Interviewer: The target is a carboxypeptidase regulatory-like domain-containing protein from a Planctomycetales bacterium: MVIVGCGGSPPKPSTVPVTGTVTYKGQPVEGAAVNFYVDGSPAPSSATTDASGKFALSSFGDKEGAPIGSATVTVTKIQGGAGADPDNPGASASAGEPKNSLPDKYASTMTSPLQFEVKSGDANDFPIDLTD

The starting binder is: SREFIRNFMNIVRNELRALVKFPDSREEYEKNKRMLIMMFRRRSDQYVEYMGLSRRAARRHAREFNRMLREAERKWKRRMQ

Predicted starting complex, target first:
């Protein structure tokens, strides 16, 4: 168990369901890590896309969806090194350099052009079409 | 919680790759570096507060972040040659 170093934790923010799809060059992207950085949220809301490129976000370890608000979105598909066991750094060195198969501009909140609004009472189903 | 910290460190690695790749001046590099350091510290504090990350584990990940940040700076300088 990871021990909290201070007293009790604040309540986790409320969330609403968020889904979407990821395509690149017109093709669905399987196995992509999708992260929504919603303004005011203490942590990103995340998902991994399925074989059809579809995702459903979760937040805070156990809540479905994401908080309401404006979000910057990153999308990456990292293969190799970064998928190695994080408890054994030597294994990462053996796996070689990690490689992102999607355009790198989508990998950083400082460069990503992807902006979406998560709204109460909305479907919050976001098509994400990545381009070079 | 172990999945949380793995995801956080993967996000940090992605941001560090962008820090190497995209700035085209020392001024831009230093600005983006400062932003990344601030984001790392804020997220680390929030994970301790909200997600049960111990302060010892947070310090371990901060040392790893600092190591990766030094490596990113060397890579960025090489790119600028």

Designer: All structures and binding outcomes here are computed predictions, not measurements.

Interviewer: In the binder's first helix, R17 grazes target I78 and P98, while F22 rests against target D104, K105 and T111. Which way does R17G+F22Y shift affinity?

Designer: Sharply downward, by prediction, so the starting design remains our reference. No reliable binding pose emerges. Glycine may destabilize the helix, though the two changes aren't separated.

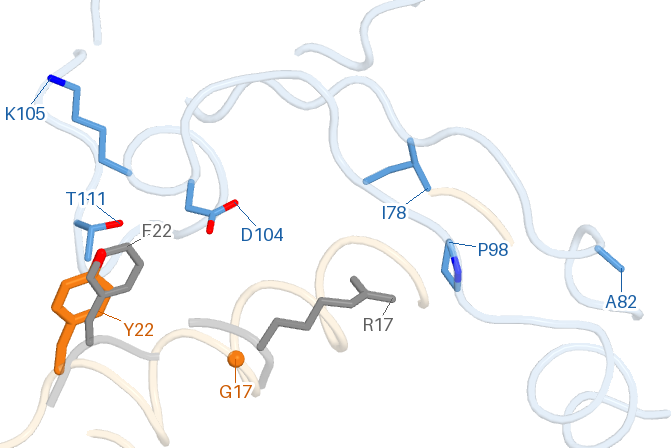
R17G+F22Y near target I78, P98, D104 and T111, with old side chains gray, new ones orange and target residues blue. Dashes in these pictures mark polar contacts in a single prediction; the text follows the consensus of the predictions, so the two can differ.

Interviewer: F22Y+L53I pairs that tyrosine with a change at a loop residue lacking steady target contact. Enhancing, neutral or detrimental?

Designer: Detrimental to predicted affinity. Again the pose is uncertain, leaving no contacts to explain why.

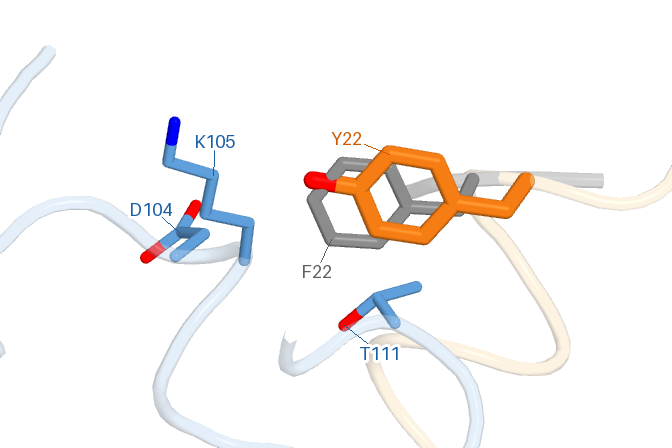
F22Y beside target D104, K105 and T111.

Interviewer: In the binder's second helix, M39 has no stable partner, and R43 hydrogen-bonds to the backbone of target S41 and P42. Does M39L+R43T help or harm?

Designer: It helps predicted binding and becomes the reference. L39 meets target Y37, T43 keeps the bond to P42, and the binder repositions. A shorter side chain at 43 may let it settle better, but either change could be responsible.

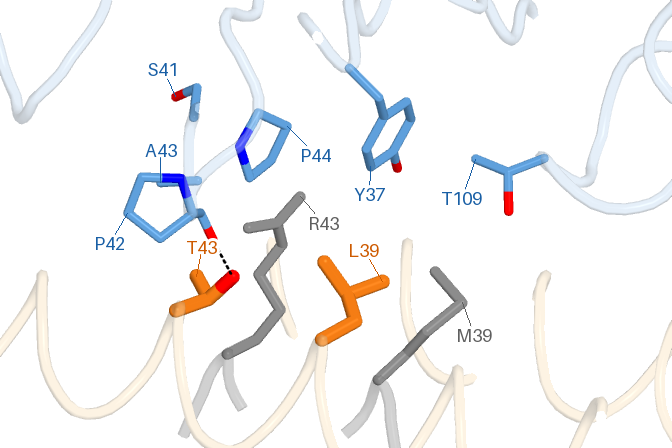
M39L+R43T with target Y37, S41 and P42.

Interviewer: Binder Q46 lies against target P42 and A43, while H61, in the third helix, makes no lasting contact. Any binding penalty from Q46F+H61M?

Designer: None; it's a large predicted bonus, and the new reference. F46 keeps both partners and adds target F60, while binder I11 gains target Y37 and P44. M61 stays unengaged. The ring plausibly suits this nonpolar patch better than glutamine, although M61 could contribute indirectly.

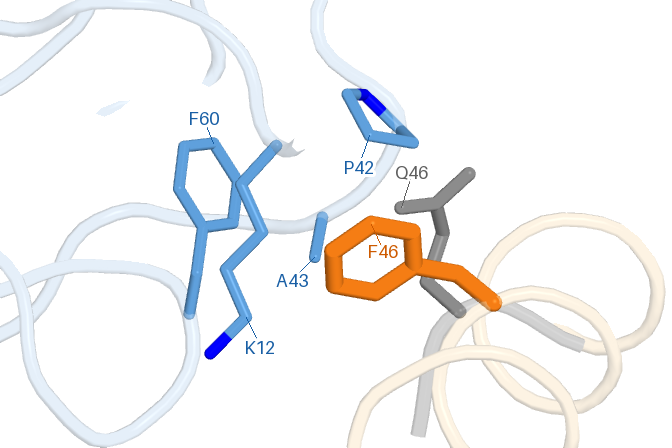
Q46F among target K12, P42, A43 and F60.

Interviewer: Binder N14 hydrogen-bonds to target T76, and E49 has a backbone hydrogen bond with target S9. Would you keep N14K+E49L or drop it?

Designer: Drop it; modelled binding suffers badly. K14 still bonds to T76, but L49 only brushes S9, and binder N7 loses its bond to target S46. Lysine may fit awkwardly, or the lost bonds may matter more.

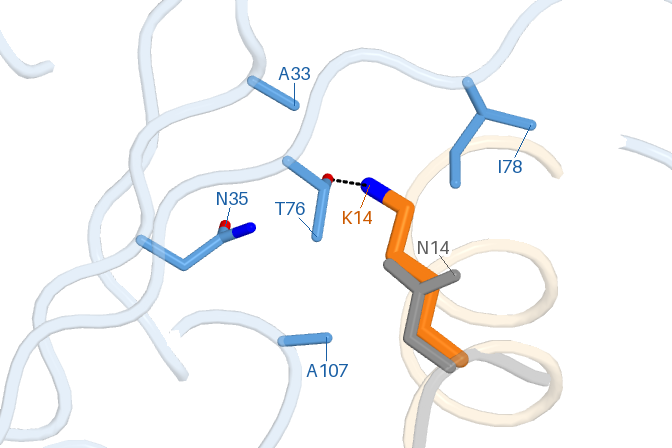
N14K near target N35, T76 and A107.

Interviewer: Binder F22 now contacts target D104 and T111, and Y47 skims target A43. Briefly: F22I+Y47W and binding?

Designer: Greatly impaired, in the prediction. I22 retains only T111, W47 has no steady partner, and binder N7 loses target S46. Position 22 may prefer a ring, or tryptophan may be too bulky at 47.

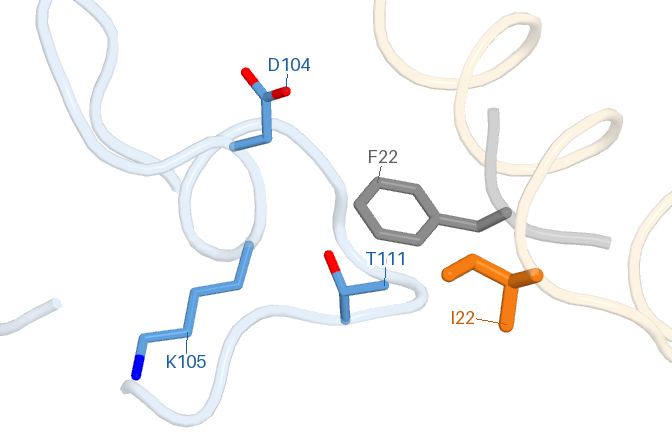
F22I beside target D104, K105 and T111.

Interviewer: Binder N7 bonds to target S46, and L39 leans on target Y37. Predict the direction for N7H+L39M.

Designer: Neither direction; predicted affinity is about unchanged, and the reference stays. H7 keeps S46 and adds a bond to target N35, while M39 scarcely reaches Y37. The effects may cancel, or both may be small.

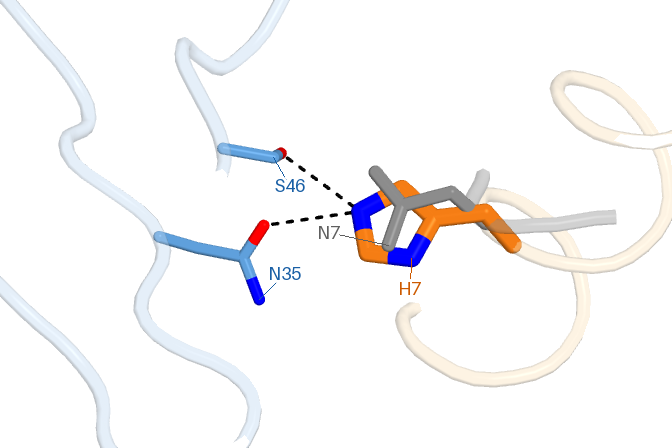
N7H with target N35 and S46.

Interviewer: Binder F46 covers target P42, A43 and F60, and the binder's loop residue M51 also meets F60. How would you classify F46I+M51S?

Designer: Detrimental, as computed. I46 loses A43, S51 bonds to the backbone of F60 instead of packing against it, and the pose moves. Smaller side chains probably cover this nonpolar patch less well.

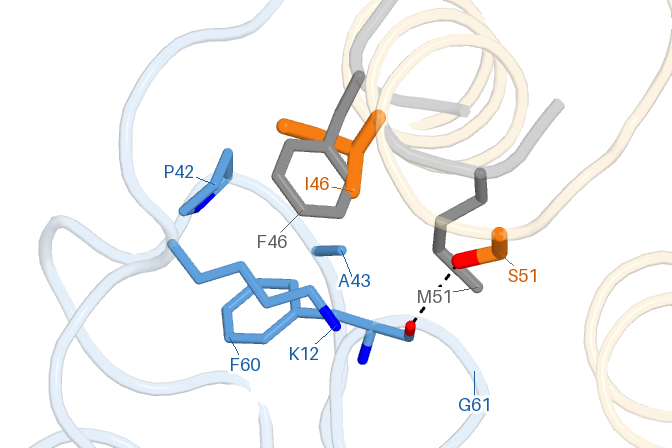
F46I+M51S near target P42, A43 and F60.

Interviewer: Binder R17 lightly touches target I78 and P98, and E49 has its backbone bond with target S9. Tell me plainly whether R17K+E49G helps or harms.

Designer: Neither, really, in the model. K17 grazes P98 and G49 keeps the backbone bond, suggesting neither original side chain is essential. Binder I11 loses target Y37 and T43 its bond to target P42, without evident cost. The reference stands.

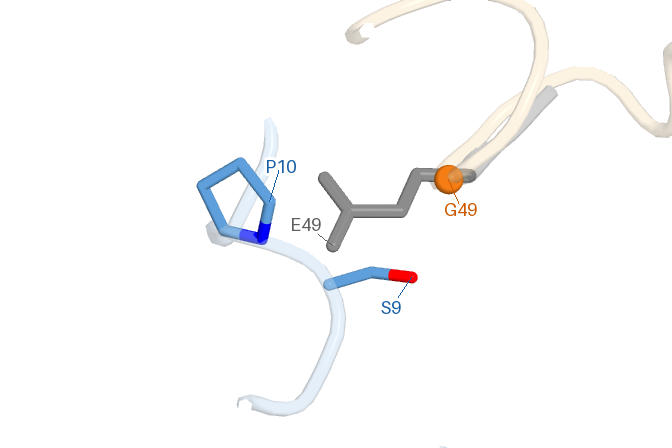
E49G beside target S9 and P10.

Interviewer: Binder N14 bonds to target T76, and R42 sits against target P42. Any penalty from N14A+R42F?

Designer: Yes, a predicted penalty. A14 loses the bond and just brushes target A107, F42 hardly meets P42, and binder E15 packs less against target T109. Removing asparagine's polar group may account for some of it.

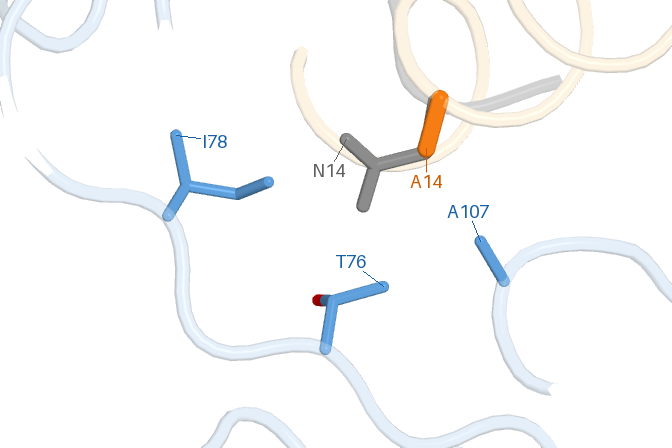
N14A near target T76, I78 and A107.

Interviewer: Binder E15 hydrogen-bonds to target S108 and T109, including the latter's backbone. Binder Y50 lies along target S9 through K12. Keep or drop E15Y+Y50D?

Designer: Drop it; binding is expected to suffer greatly. Y15 contacts T109 and target M110 but loses S108 and the backbone bond. D50 has only a bond to S9. Losing both a polar network and a broad aromatic contact is the likely cause.

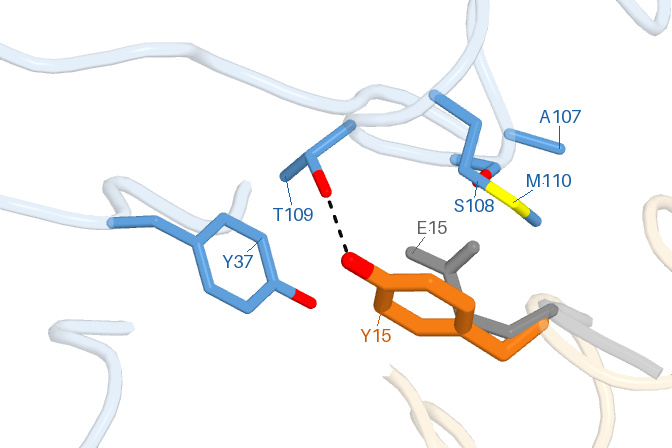
E15Y among target S108, T109 and M110.

Interviewer: E15H+K21P changes that same glutamate, plus K21, which forms a salt bridge with target D104. Briefly, the effect on binding?

Designer: Predicted to impair it severely. H15 still bonds to target T109 and touches Y37, S108 and M110, but the S108 hydrogen bond goes. P21 loses the salt bridge and may distort the helix. The extra packing apparently cannot compensate.

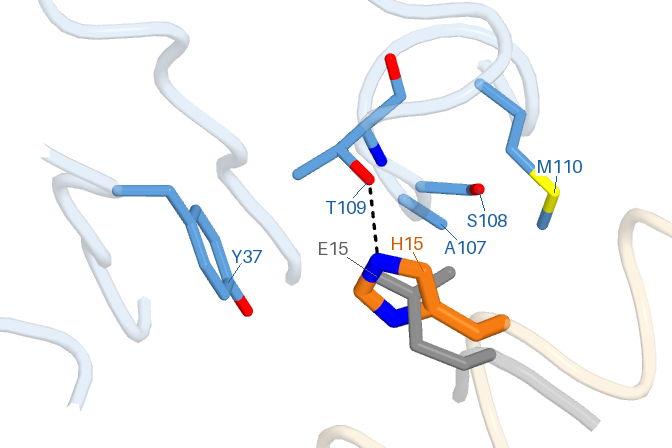
E15H among target Y37, S108, T109 and M110.

Interviewer: Binder F22 rests on target D104 and T111, and L39 on target Y37. Which way does F22Y+L39M move affinity?

Designer: Upward; predicted affinity rises, making this mutant the reference. Y22 keeps only T111 and M39 merely grazes Y37, so the contacts don't explain the gain. The earlier losses with F22Y may reflect its accompanying changes or the different reference.

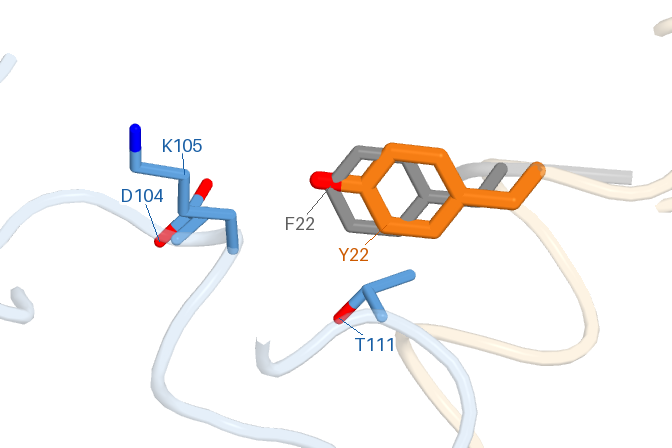
F22Y with target D104, K105 and T111.

Interviewer: Binder Y47 skims target A43 and P44, and M51 contacts target F60. Is Y47K+M51F enhancing, neutral or detrimental?

Designer: Strongly detrimental, as modelled. F51 reaches target F60 and G61, but K47 has no stable contact, the binder shifts, and its T43 loses target A43. Tyrosine may support the fit more than its light contacts suggest, or the new ring may force the shift.

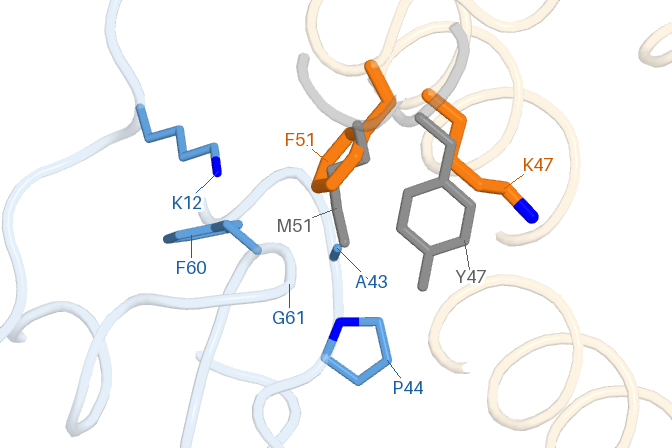
Y47K+M51F near target A43, P44, F60 and G61.

Interviewer: Binder Y22 touches target T111, and R42 touches target P42. Does Y22F+R42I help or harm?

Designer: Neither, really; predicted binding is similar and the reference holds. F22 regains target D104, and I42 still meets P42. Either ring seems acceptable at 22, which cautions against crediting tyrosine alone for the earlier gain.

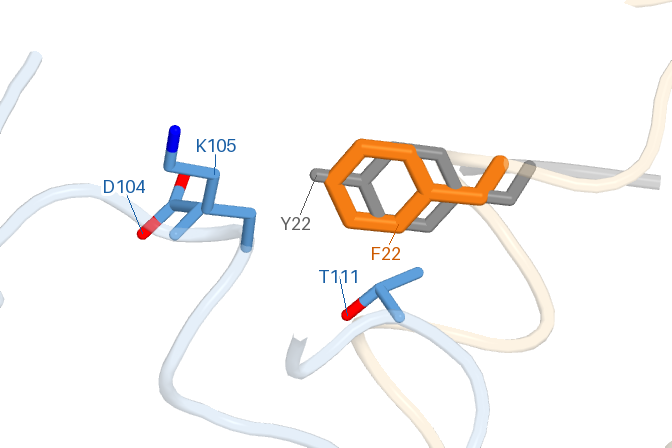
Y22F beside target D104, K105 and T111.

Interviewer: Binder R42 rests on target P42, and E49 hydrogen-bonds to target S9. Any penalty from R42K+E49R?

Designer: None predicted, and no bonus either. K42 keeps P42 and bonds to the backbone of target S41, while R49 loses steady contact. Both positions appear fairly tolerant.

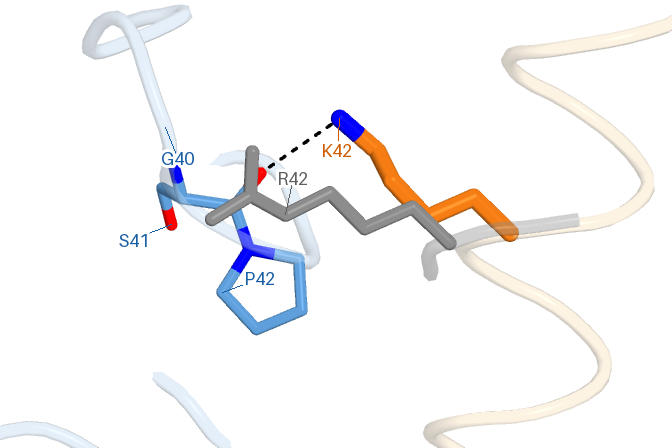
R42K beside target G40, S41 and P42.

Interviewer: Which design comes out best overall?

Designer: The one carrying F22Y+R43T+Q46F+H61M, with position 39 back to methionine. It has a confidently modelled interface and is predicted to bind far better than the start: SREFIRNFMNIVRNELRALVKYPDSREEYEKNKRMLIMMFRRTSDFYVEYMGLSRRAARRMAREFNRMLREAERKWKRRMQ

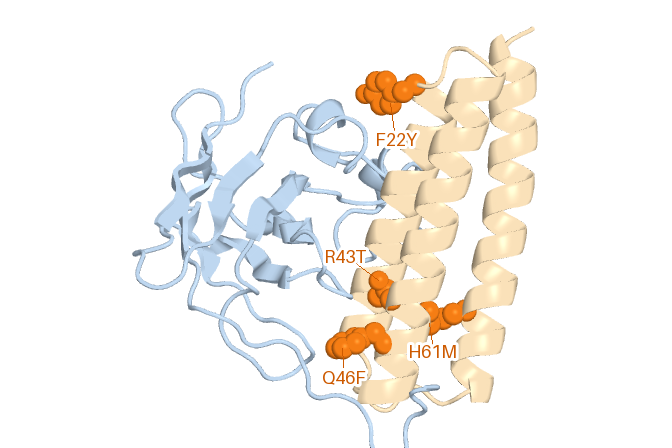
The final complex, with the target pale blue, the binder pale orange and side chains that differ from the start as orange spheres.

Interviewer: What does this target want from a binder?

Designer: On the first helix, the predictions favor glutamate at 15 for target S108 and T109, lysine at 21 for target D104, and phenylalanine or tyrosine at 22 against target T111. Binder I11 supplies packing against target N35, Y37 and P44, supported by a hydrogen-bonding residue at 7 and asparagine at 14.

On the second helix and following loop, they favor threonine at 43 by target P42, phenylalanine at 46 over target P42, A43 and F60, tyrosine at 50 along target S9 through K12, and methionine at 51 against F60. Binder positions 39, 42 and 49 allow some variety.

They disfavor glycine or proline at the first-helix positions tried, replacing binder N14, E15 or Y47, and removing the rings at 22, 46 or 50. Because the changes come in pairs, each single-position preference remains an inference.